Substitutions in a minibinder against a folate pathway kinase from Aliidiomarina

The surface covered by the binder lay in the C-terminal part of the target, where two stretches of loop ran beside short helices and offered a mixture of hydrophobic side chains, exposed backbone and arginines. The target was 2-amino-4-hydroxy-6-hydroxymethyldihydropteridine diphosphokinase from Aliidiomarina, and the binder was a helical miniprotein of 66 residues. All structures and binding outcomes here came from computation, not from experiment.

Target sequence: MSTGSSDDVLVFFGIGSNLQREKHVQAAVRELAALFHETPMTCSSVYESEALGFEGPPFYNLVTRVKTSMCLADVQAKIRMIESRYGRPPDAEKFSSRTLDIDILTYGDCVQSHRGDLEPALPRAEILTSPFVLKPLSELAPHGKHPVCGDTYAELWRRFAARHSGVNIQKVTHVSLVPLHDQ

Starting binder sequence: QDPEERMRAVFERFMANPEALGEAQRAFVEILESASKSASTGEEKAELERLREKIRQYFREFLDAQ

Modelled complex:
Amino acid sequence: MSTGSSDDVLVFFGIGSNLQREKHVQAAVRELAALFHETPMTCSSVYESEALGFEGPPFYNLVTRVKTSMCLADVQAKIRMIESRYGRPPDAEKFSSRTLDIDILTYGDCVQSHRGDLEPALPRAEILTSPFVLKPLSELAPHGKHPVCGDTYAELWRRFAARHSGVNIQKVTHVSLVPLHDQ
Amino acid sequence: QDPEERMRAVFERFMANPEALGEAQRAFVEILESASKSASTGEEKAELERLREKIRQYFREFLDAQ
Repeated sequence: MSTGSSDDVLVFFGIGSNLQREKHVQAAVRELAALFHETPMTCSSVYESEALGFEGPPFYNLVTRVKTSMCLADVQAKIRMIESRYGRPPDAEKFSSRTLDIDILTYGDCVQSHRGDLEPALPRAEILTSPFVLKPLSELAPHGKHPVCGDTYAELWRRFAARHSGVNIQKVTHVSLVPLHDQ
Repeated sequence: QDPEERMRAVFERFMANPEALGEAQRAFVEILESASKSASTGEEKAELERLREKIRQYFREFLDAQ
């Protein structure tokens, strides 16, 4: 009977915020580390990017990776609880600002359509379309393969950058990501 | 409808509009999910894997053309 980590699933999360963004991305990393405390969590660098598709302050974005035995529905439910603790701005439509977004990017090799609140579309489309997801993902897992298109994330980033001159995304070096609480 | 014909139609539409890459991914996922739900025999599962490889080929062609 197997009880070891060999049955675990590799999960990538995208994290983003453009409201008190340093505080909120640090909080997200701490919350995820606590949720997945039995396995190591790794993080990409934090990247700064402009708010795409709406008005608002620039975002911080990063990607994290864990291995877990938790099923997809439970993972999704837990990250929604984390998001709800930090809320949304009082008038989200008026301000295209995000207090804290945490999204499952991939759950192992799972490929599925959106089927409800706890069954998101996977892999997340923004992996292919959004430099603020793809760049940190390619940093963290350059040899990881996209579950649908089959290319590595490093190759996907190289091609994205070649197609999109003037991509405005920069690594941020002053933000400390401390997964575990430190007194 | 034949999954390969549907995939080709998706590919041709999104080649005409590269901004539709996310929509193309969603369409490919729907085709794969539908095929996966109906695949129960070894032959059907092998065909599912051939469809996955065809989609990978379409993505490579799209990315190379950009």

In the starting model, the binder's second helix lay along the target from Val111 to Leu128. Its third helix and tail reached the target's Leu128, the loop from Val148 to Gly150, and Arg159 and Arg163. Each mutant was made from the best design so far and compared with it. All substitutions were in the binder, and every residue numbered above 100 belongs to the target.

The first mutant, Leu21Lys, replaced a leucine in the second helix that rested against the target's Leu128. Computed binding went down sharply, and the substitution was discarded. The mutant could not be placed on the target with confidence, so there were no new contacts to read. A charged amine probably made a poor partner for a hydrophobic spot that leucine had covered.

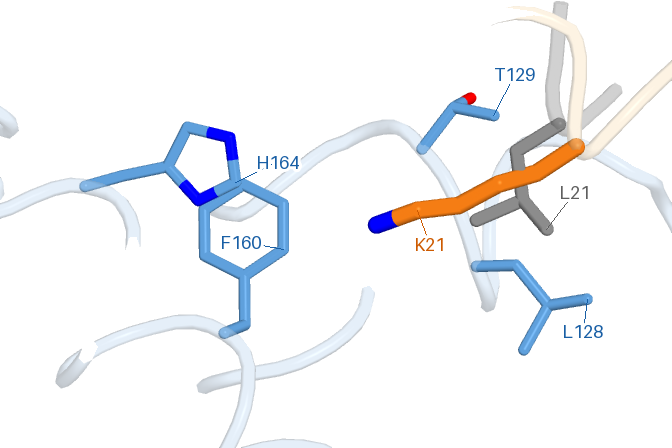
Leu21Lys beside the target's Leu128, Thr129, Phe160 and His164, with the old side chain in gray, the new one in orange and target residues in blue. The close-ups each come from a single predicted structure, whose polar contacts are dashed; the text goes by what most predictions agree on, which may be fewer bonds.

Asn17Asp altered a binder loop residue that had no lasting contact with the target. Predicted affinity was higher, and this mutant became the best design so far. Asp17 made no lasting contact either, so the contacts did not explain the gain. An extra negative charge might have suited an arginine-rich site, or steadied the binder's own loop.

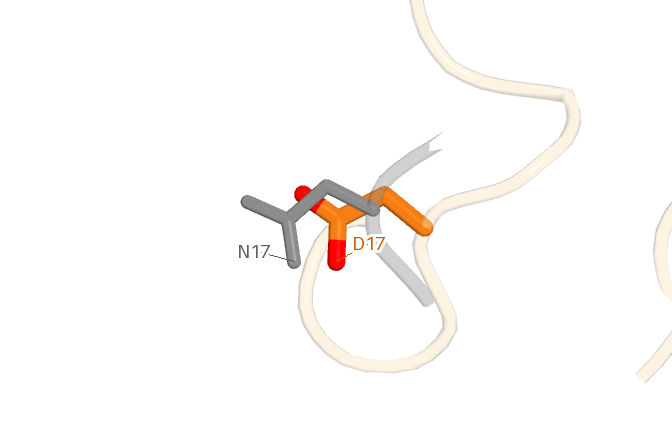
Asn17Asp, with no target residue near enough to be drawn.

Glu33Asp/Leu63Tyr changed both contacting helices. Glu33 had lain against the target's Gln112 and Ser113, hydrogen bonded to Ser113 and its backbone, and formed a salt bridge with Arg115. Leu63 had touched Arg159, with a backbone hydrogen bond to Arg163. The modelled interface improved, and both substitutions were carried forward. The shorter Asp33 kept the Gln112 contact, the bond to the Ser113 backbone and the salt bridge, while Tyr63 spanned Leu156 and Arg159. Elsewhere, the binder's Leu21 now reached Thr129, Gln25 reached Ala125, and Leu32 reached Val111. A shorter acid may have let the helix settle closer, and the ring may have covered more nonpolar surface, but their shares could not be separated.

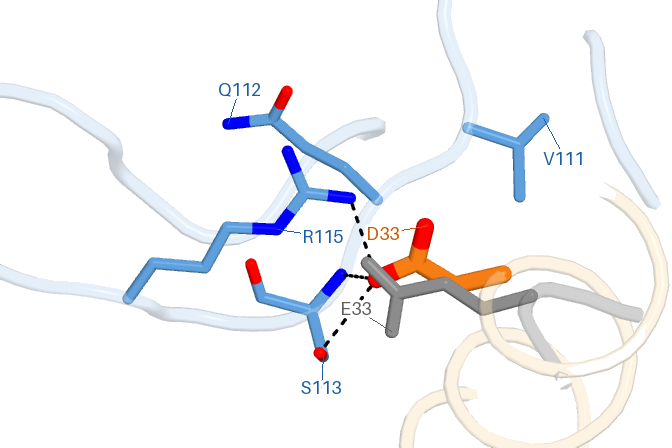
Glu33Asp with the target's Val111, Gln112, Ser113 and Arg115.

In Leu21Lys/Glu30Arg/Ile55Ala, the leucine being replaced sat against the target's Leu128 and Thr129, whereas Glu30 only grazed Ser113 and Ile55 only grazed Val148. Predicted binding was greatly reduced, and the mutant was dropped. No reliable complex emerged. Lys21 alone had already had that effect, so it was the likely cause, and little could be learned about the other two substitutions.

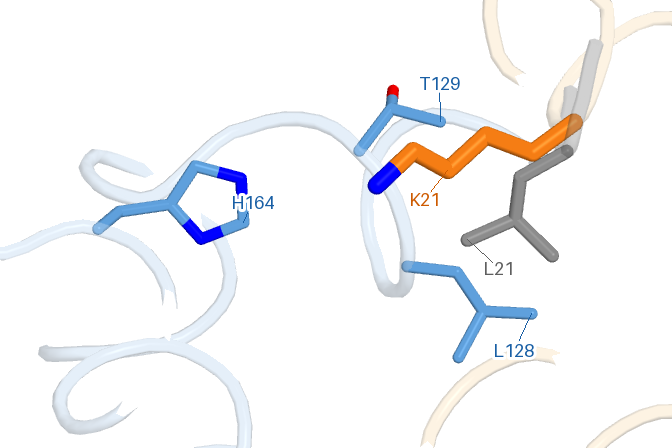
Leu21Lys with the target's Leu128, Thr129 and His164.

Lys37Arg exchanged a second-helix lysine that stood close to the like charge of the target's Arg115. Predicted binding was essentially unchanged, and lysine stayed. Arg37 put a positive charge in the same neighborhood, so any repulsion presumably persisted.

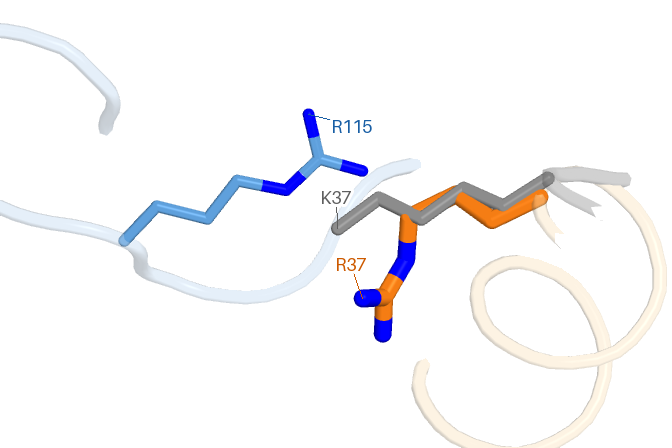
Lys37Arg next to the target's Arg115.

Gln25Met/Val29Leu/Asp33Ser ran along the contact face of the second helix. Gln25 had hydrogen bonded to the backbone of the target's Pro123 and touched Ala125 and Leu128. Val29 had nestled against Val111 and Gln112, and Asp33 had engaged Gln112, Ser113 and Arg115. The modelled interface deteriorated badly, and none of the three was kept. The prediction gave no trustworthy binding arrangement. Serine could not form the salt bridge, methionine lacked a polar group for the target's backbone, and leucine may have crowded the space that valine filled. Any of these could have contributed.

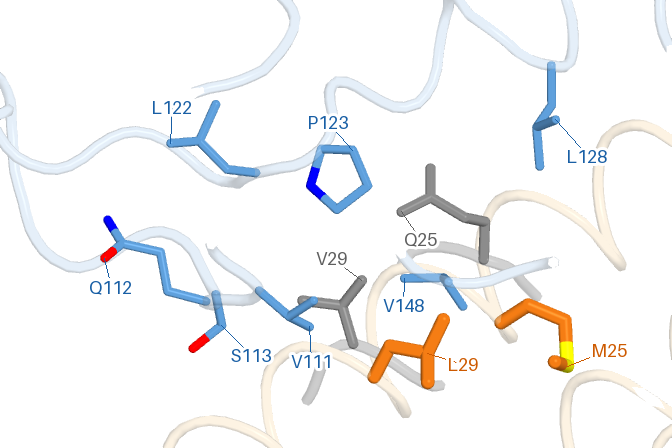
Val29Leu and Gln25Met laid onto the earlier design's pose, with the target's Val111, Gln112, Ser113, Leu122, Pro123, Leu128 and Val148.

Gln25His/Arg56Pro combined a change to the glutamine facing the target's Pro123, Ala125 and Leu128 with one to a third-helix arginine lying across Cys149 and Gly150. Predicted affinity was far lower, so the best design so far stood. The binder took up a different position, in which His25 met Val111 and Val148, and Pro56 touched only Cys149. Proline lacks the backbone amide hydrogen that a helix needs, which made it the more plausible cause, although the pair did not isolate it.

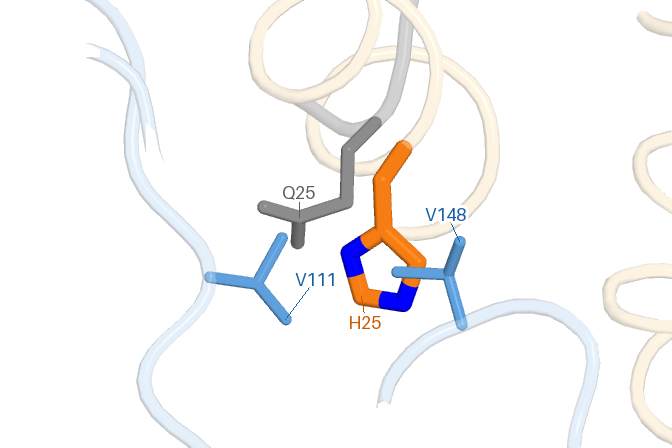
Gln25His with the target's Val111 and Val148, the old binder laid onto the new pose.

Lys37Arg/Lys45Ile again replaced the lysine near the target's Arg115, together with a third-helix lysine that had no persistent target contact. Computed binding held about level, and neither substitution was adopted. Arg37 now touched Arg115 but still carried the same charge, and Ile45 stayed clear of the target. Neither apparently added anything of value to the interface.

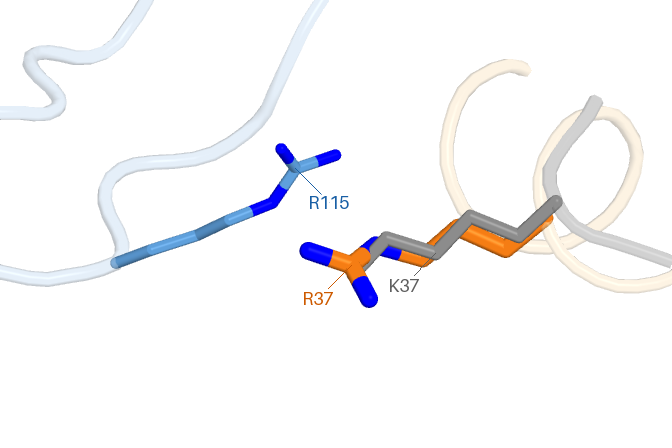
Lys37Arg, from the double mutant, with the target's Arg115.

Phe14Leu/Gln25His/Phe62Trp placed a substitution in each helix. Neither phenylalanine had been in regular contact with the target, while Gln25 had bonded to the Pro123 backbone and touched Ala125 and Leu128. Computed binding went up, and the triple mutant became the best design so far. His25 gave up the hydrogen bond but fitted its ring against Pro123, Ala125 and Leu128. Trp62 reached Arg163, and Leu14 remained off the interface. An indole is a good partner for an arginine side chain, so both new rings may have helped, though no single substitution could be credited. Histidine was evidently tolerated at position 25, which strengthened the case against proline in the earlier pair.

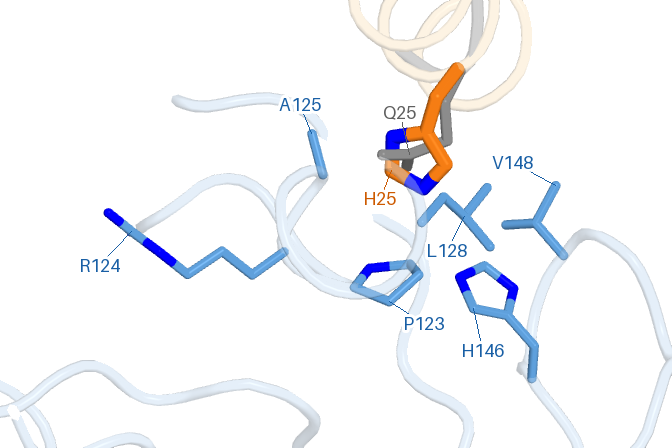
Gln25His among the target's Pro123, Arg124, Ala125, Leu128, His146 and Val148.

Leu21Trp/Phe59Trp enlarged two residues that shared the target's Leu128, with Leu21 also touching Thr129 and Phe59 also touching Cys149. Predicted binding was much reduced, and the pair was set aside. Each tryptophan kept its predecessor's partners, but the salt bridge between the binder's Asp64 and the target's Arg159 disappeared. The added bulk may have propped the binder away from the surface.

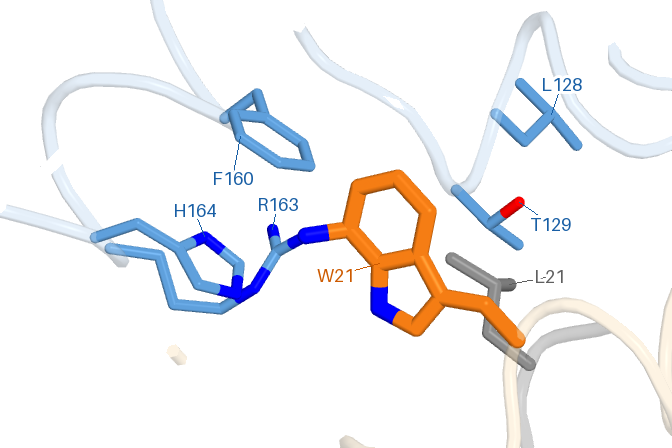
Leu21Trp with the target's Leu128, Thr129, Phe160, Arg163 and His164.

Arg56Phe put an aromatic ring in place of the arginine that lay over the target's Cys149 and Gly150. Computed binding went down steeply, and arginine was retained. The mutant had no dependable docked structure. A rigid, hydrophobic ring was perhaps unable to follow this loop as a flexible chain with a polar tip could.

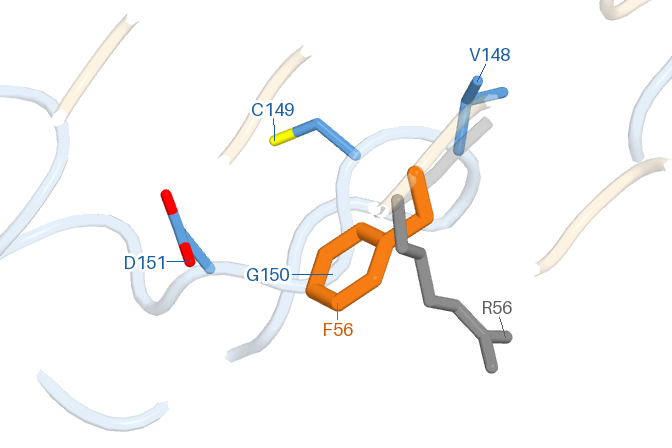
Arg56Phe laid onto the earlier design's pose, with the target's Val148, Cys149, Gly150 and Asp151.

Leu21Gln tested a neutral polar side chain where leucine covered the target's Leu128 and Thr129. Predicted affinity was lower, though the fall was smaller than with lysine, and leucine stayed. Gln21 still touched Thr129 but lost Leu128. The binder's His25 gained a hydrogen bond to the Pro123 backbone, which apparently did not make up for the missing hydrophobic contact.

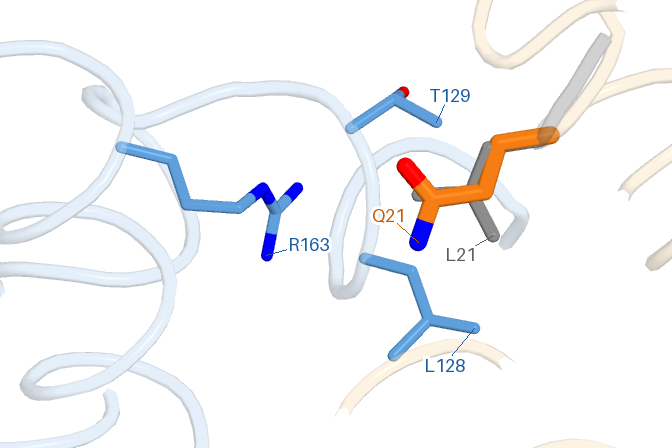
Leu21Gln with the target's Leu128, Thr129 and Arg163.

Leu21Trp was then made alone, again at the leucine lying on the target's Leu128 and Thr129. The modelled interface deteriorated markedly, and the substitution was rejected. Trp21 touched both residues, yet the salt bridge from the binder's Asp64 to Arg159 was lost once more. This substitution was thus enough to reproduce the effect of the double tryptophan mutant, leaving Phe59Trp unresolved. Position 21 seemed to need the right size as well as hydrophobicity.

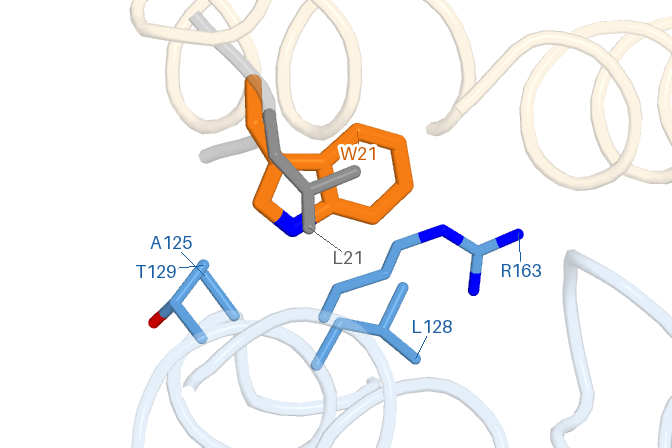
Leu21Trp with the target's Ala125, Leu128, Thr129 and Arg163.

His25Ser/Phe59Tyr/Trp62Gln changed three ring-bearing residues. His25 had contacted the target's Pro123, Ala125 and Leu128, Phe59 had contacted Leu128 and Cys149, and Trp62 had leaned on Arg163. Predicted binding was severely reduced, and the mutant went no further. Its placement on the target was too uncertain to interpret. Removing two rings probably cost contact area, and the tyrosine hydroxyl may have been awkward in nonpolar surroundings, but the effects could not be told apart.

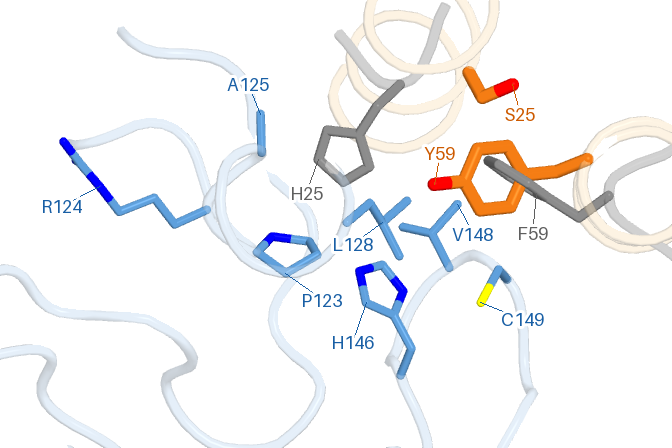
His25Ser and Phe59Tyr laid onto the earlier design's pose, with the target's Pro123, Arg124, Ala125, Leu128, His146, Val148 and Cys149.

Arg56Gln removed the charge from the residue lying across the target's Cys149 and Gly150. Predicted affinity stayed about the same, and the substitution was not carried forward. Gln56 preserved both contacts. Taken with the proline and phenylalanine mutants, this suggested that a flexible, polar, helix-compatible side chain mattered more here than positive charge.

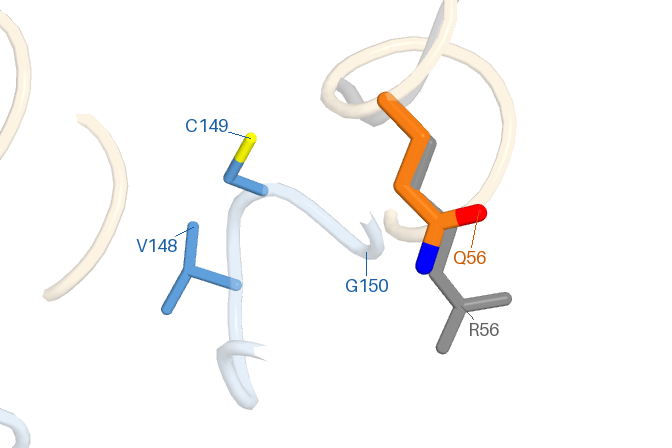
Arg56Gln with the target's Val148, Cys149 and Gly150.

The best design overall was the one produced by Phe14Leu/Gln25His/Phe62Trp, which also carried Asn17Asp and Glu33Asp/Leu63Tyr. Its predicted binding was far better than that of the starting design, and its interface was modelled with confidence.

Final binder sequence: QDPEERMRAVFERLMADPEALGEAHRAFVEILDSASKSASTGEEKAELERLREKIRQYFREWYDAQ

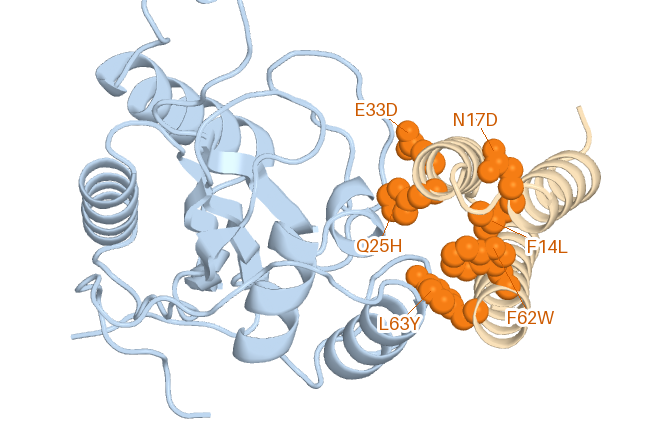
The whole final complex, with the target in pale blue, the binder in pale orange and the side chains that differ from the start as orange spheres.

The predictions favored a binder that covered the target's Leu128 closely, using Leu21, His25 and Phe59. The clearest preference was for a medium-sized hydrophobic side chain at position 21, where charged, polar and larger residues all lowered computed binding. Along the rest of the second helix, the favored design had Val29 and Leu32 against the target's Val111, and a short acid at 33 to meet the Ser113 backbone and Arg115. On the third helix, the models accepted arginine or glutamine at 56, over Cys149 and Gly150. They also favored designs with aromatic rings at 62 and 63, beside the target's Arg163, Leu156 and Arg159, and with Asp64 paired to Arg159. The preferences at 25, 33, 62 and 63 rested on combined substitutions and were less certain, and the gain from Asp17 remained unexplained. The predictions argued against extra bulk or polarity at 21, phenylalanine and probably proline at 56, and stripping several contacting side chains from the interface at once.